User: The target is an addiction module toxin of the RelE/StbE family from Eggerthellaceae.

Target sequence: MYRSINSPAFERDVKKCMKKHWDMGSFKAAISAILHSDEEPIPLKYNDHALSGNLQGKRELHVKGRTSDWLIMYEIVDGVVGFARTGGHDDLF

Starting nanobody, numbered sequentially along its chain: QVQLQESGGGLVQPGGSLRLSCAASGTDVSLDFMGWYRQAPGKERELVASILSEDMRIYAESVEGRFTISRDNVKNTLYLQMNSLKPEDTAMYYCRDLVTGSWGQGTQVTVSS

Every structure and binding outcome here is a computational prediction, not a measurement.

Should a mutant with the binder swaps D32W, D55K and I58E bind worse than the starting design?

Expert: Yes, it is predicted to bind worse. These swaps put a bulky ring in CDR1 and change two charges in CDR2. Neither binder docks convincingly, so contacts cannot explain the drop. The start remains the working design.

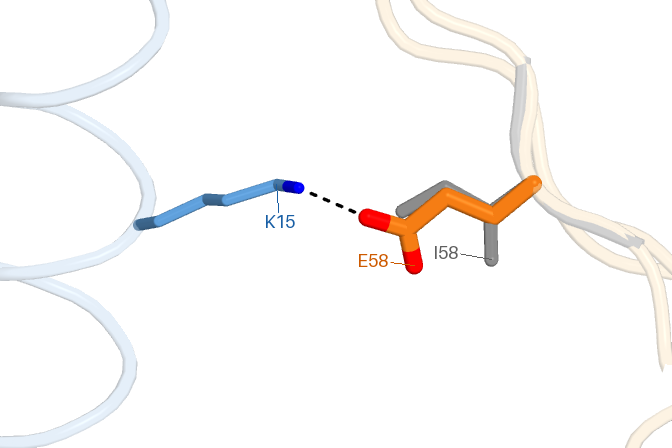
I58E near target K15, with the old binder overlaid on the new pose, the old side chain gray, the new one orange and target residues blue. Only one of the repeated predictions is pictured each time, with dashes for its possible hydrogen bonds; the text follows the consensus of the predictions, so the two can differ.

User: Would L31Y with F33Q raise or lower binding?

Expert: Lower it, the predictions suggest. Both CDR1 positions become more polar, but the placement stays too uncertain to say why that hurts. Neither swap is kept.

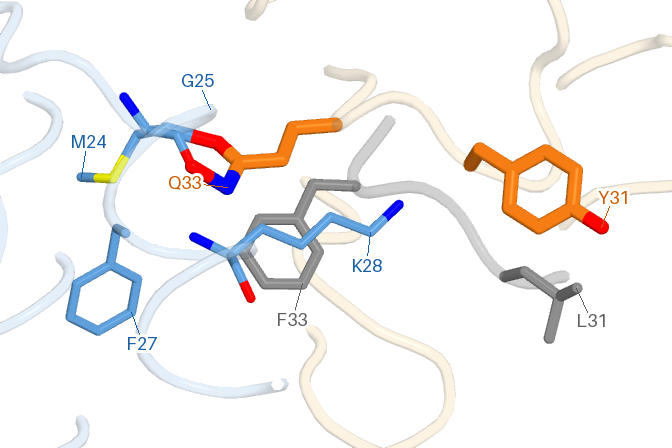
F33Q and L31Y with target M24, G25, F27 and K28.

User: Weaker or stronger with L31I, F33D and D55K?

Expert: Weaker, as modelled, so these are dropped. Binder F33 again loses its ring, this time for a charge, but there is still no reliable docking from which to assign blame.

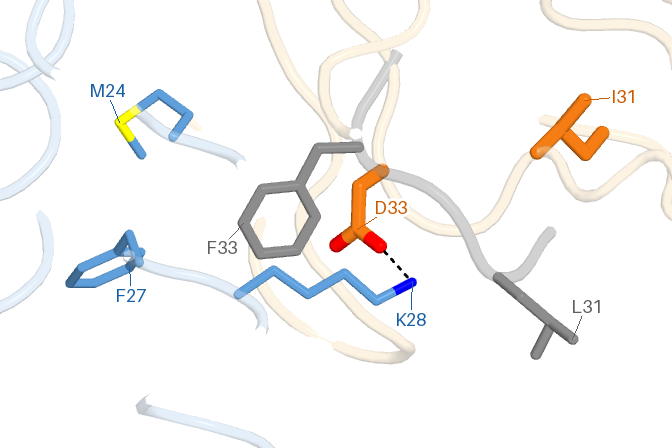
F33D and L31I with target M24, F27 and K28.

User: Should D32F, Y59P and L98Y bind worse than the working design?

Expert: Yes, worse is the prediction. CDR1 and CDR3 each gain a ring, and proline constrains the backbone at the end of CDR2. The binder still finds no settled position, and the start stays.

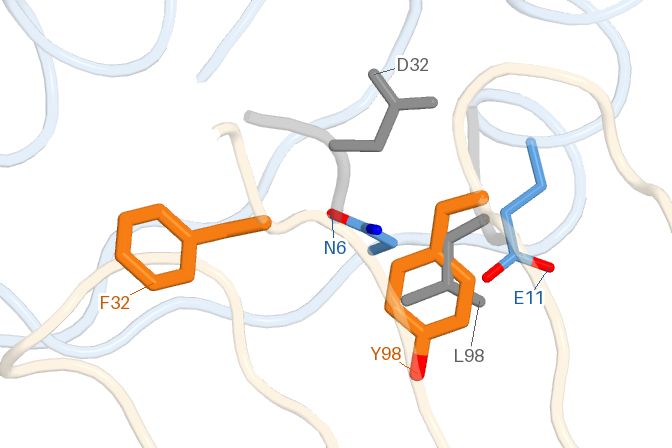
L98Y and D32F near target N6 and E11, with the old binder overlaid on the new pose.

User: Would D32L, L52S and Y59S raise or lower binding?

Expert: Lower it, by the computed result. CDR1 loses a charge and CDR2 trades two large side chains for serines, with no trustworthy interface to interpret. The working design is unchanged.

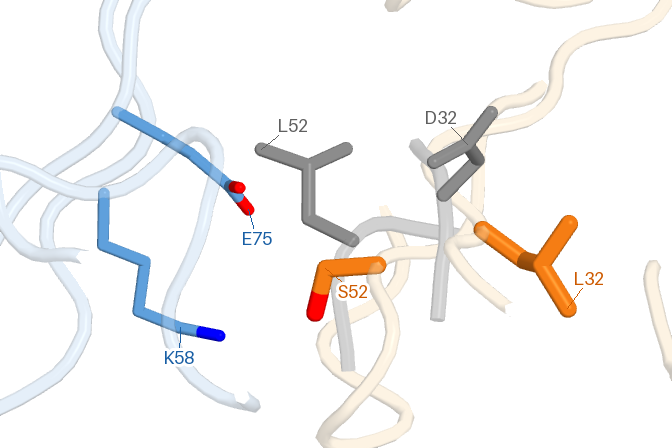
L52S and D32L near target K58 and E75, with the old binder overlaid on the new pose.

User: Weaker or stronger with S53F and D55S?

Expert: Much stronger in the prediction, and the binder now has a well-defined position. In CDR2, F53 lies against target K28, I31, S32 and L35, while S55 hydrogen-bonds to target S4. Covering that largely hydrophobic helix face with a ring plausibly anchors the binder, though the two swaps arrive together. This becomes the working design.

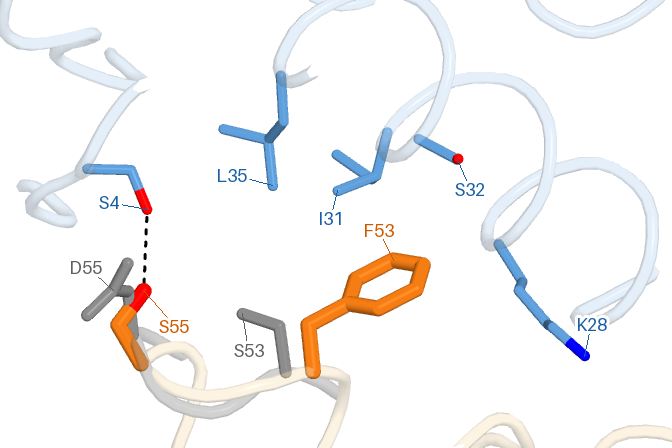
S53F and D55S with target S4, K28, I31, S32 and L35, the old binder overlaid on the new pose.

User: Should D32S with L98I bind worse?

Expert: No, it is expected to bind about the same. Binder D32 forms a salt bridge with target K28, which serine only grazes. In CDR3, isoleucine covers target M18 and M24 just as leucine does. The salt bridge seems dispensable here, unless the swaps offset each other. Neither is kept.

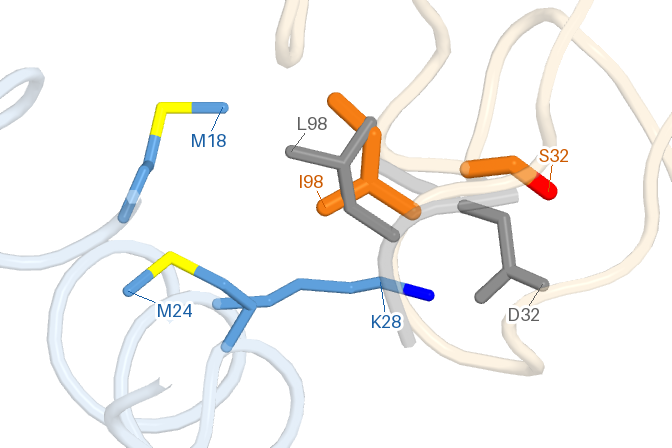
L98I and D32S with target M18, M24 and K28.

User: Would D32L with F53Y raise or lower binding?

Expert: Lower it sharply, according to the predictions, and the defined placement disappears. Leucine cannot pair with target K28, and tyrosine brings a hydroxyl to the greasy patch around target I31 and L35. Since the previous mutant tolerates losing the salt bridge, I suspect the hydroxyl, but leucine could also contribute. Both are discarded.

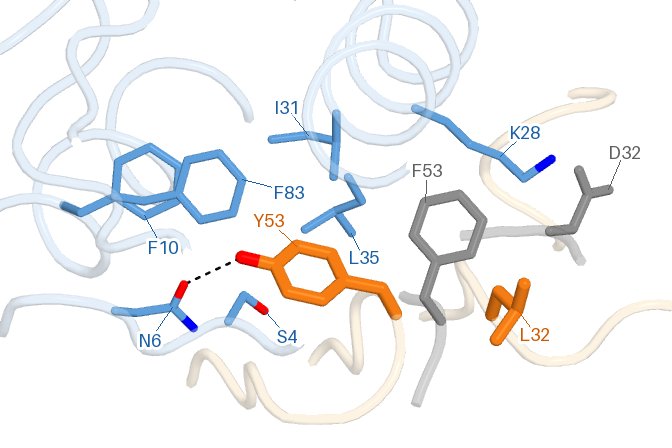
F53Y and D32L with target S4, N6, F10, K28, I31, L35 and F83.

User: Weaker or stronger with L31I, E54Q and I58L?

Expert: Neither, as computed, although the binder shifts. Binder E54 has no steady contact, whereas Q54 hydrogen-bonds to target S4 and the backbone of Y2 and S4. Binder L58 keeps isoleucine's contacts with target E11, V14 and K15. However, binder position 31 loses its backbone hydrogen bond to target K28, and binder F33 leaves target M18 and M24 for K28. Gains and losses may cancel, and the working design stays.

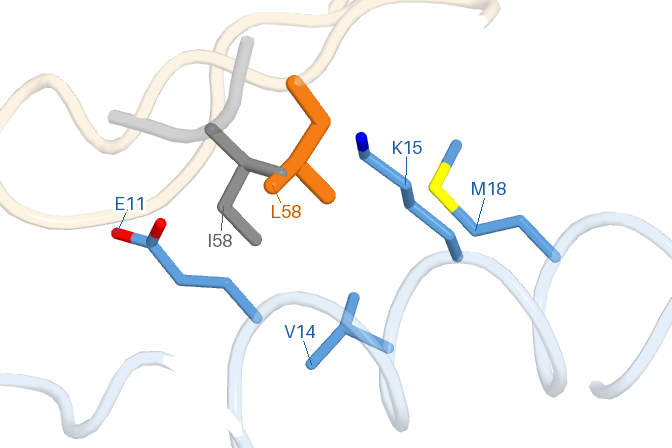
I58L with target E11, V14, K15 and M18.

User: Should L31I, D32S and I58L bind worse?

Expert: Yes, far worse by prediction. Binder L58 holds the same contacts, but CDR1 loses both its backbone hydrogen bond and its salt bridge to target K28. Each swap also appears in a neutral mutant, so the combination may be at fault, with no Q54 bonds to compensate. Nothing carries forward.

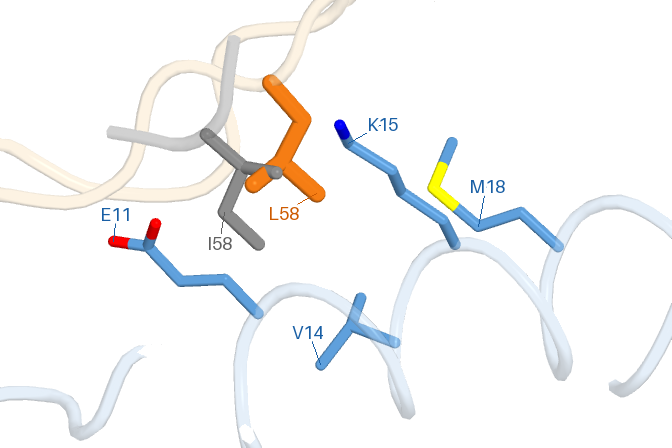
I58L beside target E11, V14, K15 and M18.

User: Would S50V, E54Q and I58L raise or lower binding?

Expert: Raise it, the modelling suggests. Binder V50 rests against target M18, which serine hardly reaches, and L58 keeps its helix contacts. Binder Q54 bonds to target Y2 and S4 and lies along R3, its amide suiting an exposed backbone. The binder shifts, bringing its F53 onto target F10 and F83. These gains apparently outweigh losing both polar links to target K28. All three swaps join the working design.

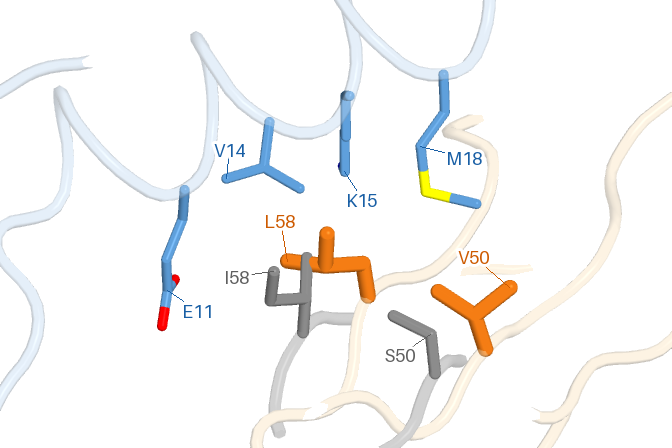
I58L and S50V with target E11, V14, K15 and M18.

User: Weaker or stronger with D28S, L31I and D32S?

Expert: Weaker, as predicted. These CDR1 positions have little or no target contact before or after, and binder F33 slips off target M24. Removing two acidic residues near target K28 might reduce attraction, but the contacts offer no clear explanation. The swaps are dropped.

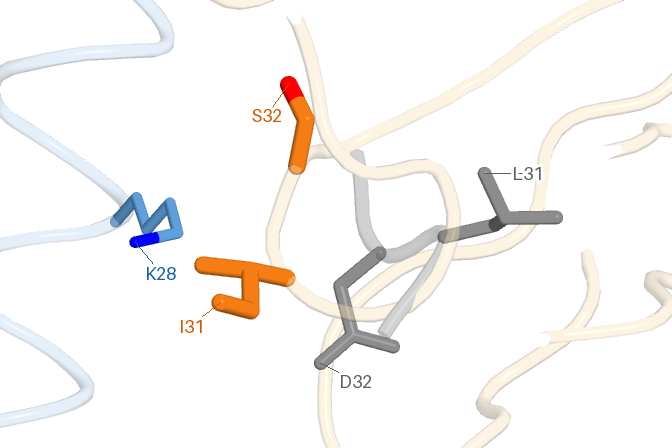
D32S and L31I with target K28.

User: Should L31I, V50S and S55D bind worse?

Expert: No, it should bind better, according to the predictions. Binder I31 makes the backbone hydrogen bond to target K28, binder D32 regains its salt bridge, and binder M56 reaches target N6. Returning to serine at binder position 50 gives up most of the contact with target M18.

This mutant differs from the neutral L31I, E54Q, I58L one only in having D55 instead of S55. That favors aspartate in this setting, although it makes no steady target contact; it may act through loop shape or charge. This is the new working design.

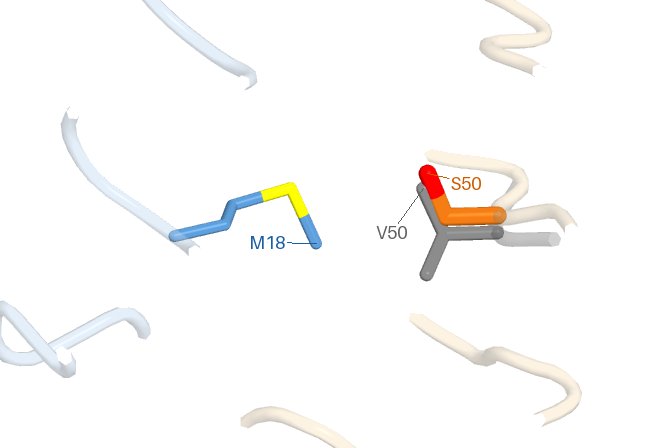
V50S with target M18.

User: Would D32I, S50H and F53Y raise or lower binding?

Expert: Lower it greatly, in the computed outcome, with no dependable docking left. The swaps remove the salt bridge partner of target K28, put a larger side chain near target M18, and add a hydroxyl to the ring touching target F10, I31 and F83. Tyrosine again accompanies a collapse, but again alongside a hydrophobic swap at binder D32. None is kept.

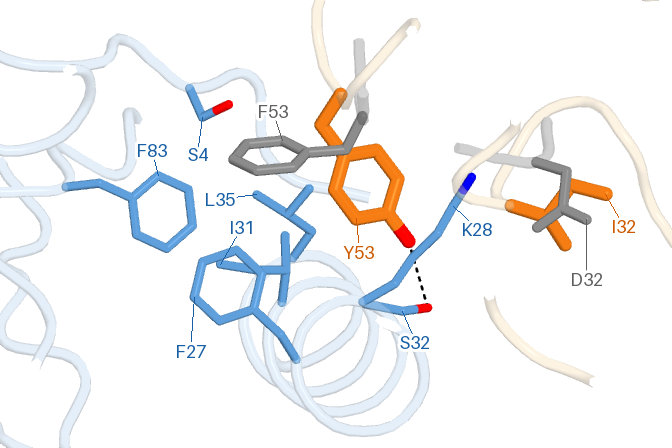
F53Y and D32I with target S4, F27, K28, I31, S32, L35 and F83.

User: Weaker or stronger with M56F, Y59D and V99Y?

Expert: Much weaker, as modelled. Binder F56 meets the same target residues as methionine: N6, F10, E11 and V14. Binder D59 keeps the backbone hydrogen bond to target K15. In CDR3, Y99 reaches beyond target G25 to K28, whose bond to binder I31 disappears. Crowding is possible, but the contacts explain little of so large a drop. The working design stays.

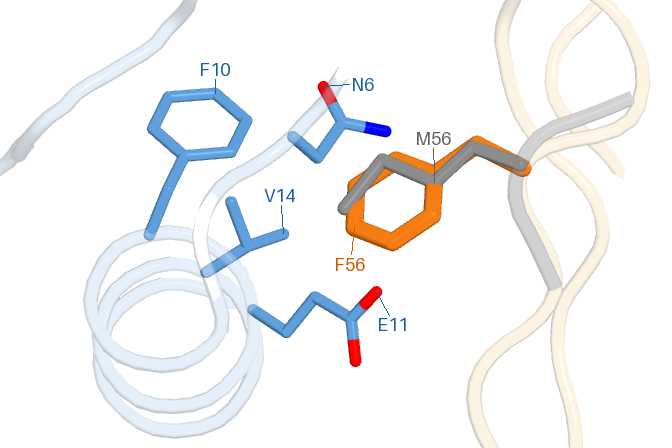
M56F with target N6, F10, E11 and V14.

User: Should Q54S with L98I bind worse?

Expert: Yes, it is predicted to bind far worse. Binder S54 keeps a hydrogen bond to target S4 but loses the backbone bonds to Y2 and S4 and the contact with R3. Binder I98 still covers target M18 and M24, though binder V99 leaves G25. L98I appears in an earlier neutral mutant, so serine's short reach is the likelier cause. Both are dropped.

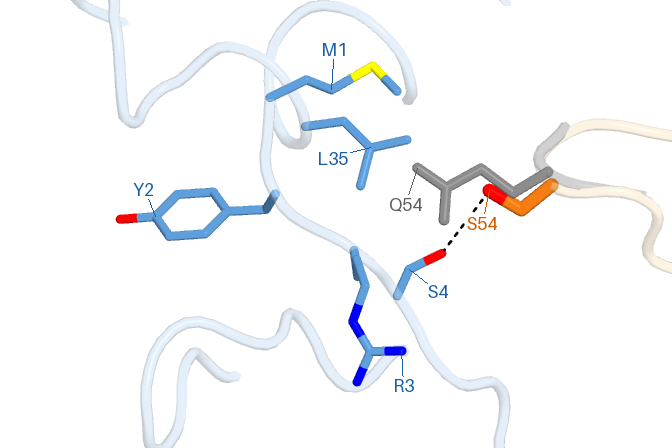
Q54S with target M1, Y2, R3, S4 and L35.

User: Would V29S, F53I and Q54E raise or lower binding?

Expert: Lower it substantially, the predictions say. Binder position 29 stays clear of the target. Binder I53 touches target I31, S32 and L35 but misses the rings of F10 and F83. Binder E54 loses glutamine's hydrogen bonds and rests against target L35, probably because a carboxylate cannot donate to backbone carbonyls. Either loss could matter, and nothing is kept.

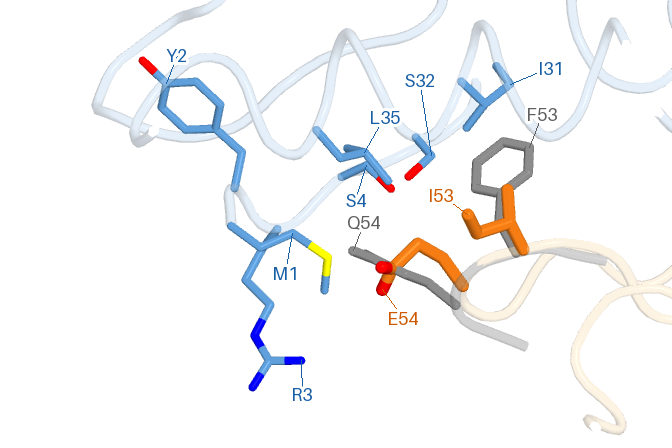
F53I and Q54E with target M1, Y2, R3, S4, I31, S32 and L35.

User: Weaker or stronger with I31W, F53Q and L58Q?

Expert: Far weaker by prediction, and the placement becomes unreliable. Polar amides replace the hydrophobic side chains covering target F10, I31, F83 and V14, while tryptophan adds bulk beside target K28. Lost hydrophobic burial is a plausible cause, though no single swap is isolated. The working design stands.

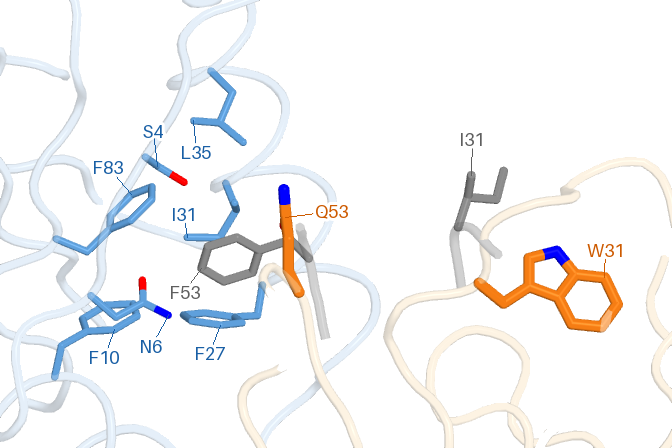
F53Q and I31W with target S4, N6, F10, F27, I31, L35 and F83.

User: Which design is best overall?

Expert: The working design, which differs from the start by L31I, S53F, E54Q and I58L. It is predicted to bind far better than the start, with a well-defined interface.

Final sequence: QVQLQESGGGLVQPGGSLRLSCAASGTDVSIDFMGWYRQAPGKERELVASILFQDMRLYAESVEGRFTISRDNVKNTLYLQMNSLKPEDTAMYYCRDLVTGSWGQGTQVTVSS

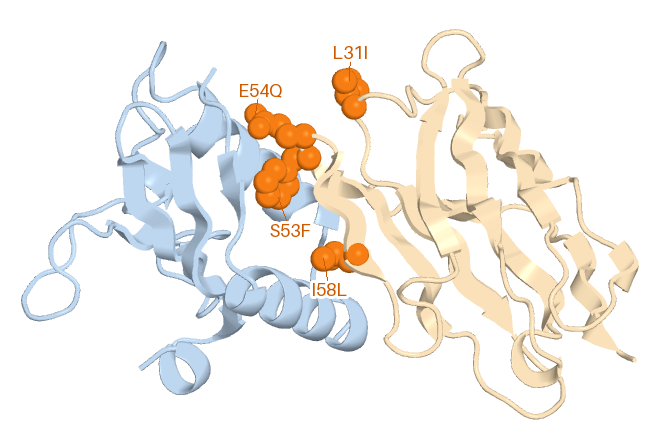
The final complex, with the target pale blue, the binder pale orange and side chains differing from the start as orange spheres.

User: What does this target want from a binder?

Expert: The predictions favor a CDR2 with phenylalanine at 53, against target F10, I31 and F83, and glutamine at 54, long enough to hydrogen-bond to the backbone of target Y2 and S4. They prefer aspartate to serine at binder position 55 in this design.

Hydrophobic side chains cover the helices: binder M56 and L58 around target V14, framework L47 and CDR3 L98 on target M18, binder F33 on target F27 and K28, and binder V99 on target G25. Leucine and isoleucine make similar contacts at 58 and 98. Binder I31 and Y59 add backbone hydrogen bonds to target K28 and K15, and the value of binder D32's salt bridge to target K28 seems to depend on context.

The predictions disfavor mutants that replace binder F53, even with tyrosine, shorten Q54 or return it to glutamate, put a hydrophobic residue at 32, or add rings at 56 and 99. Those swaps all come in combinations, so each warning is an inference.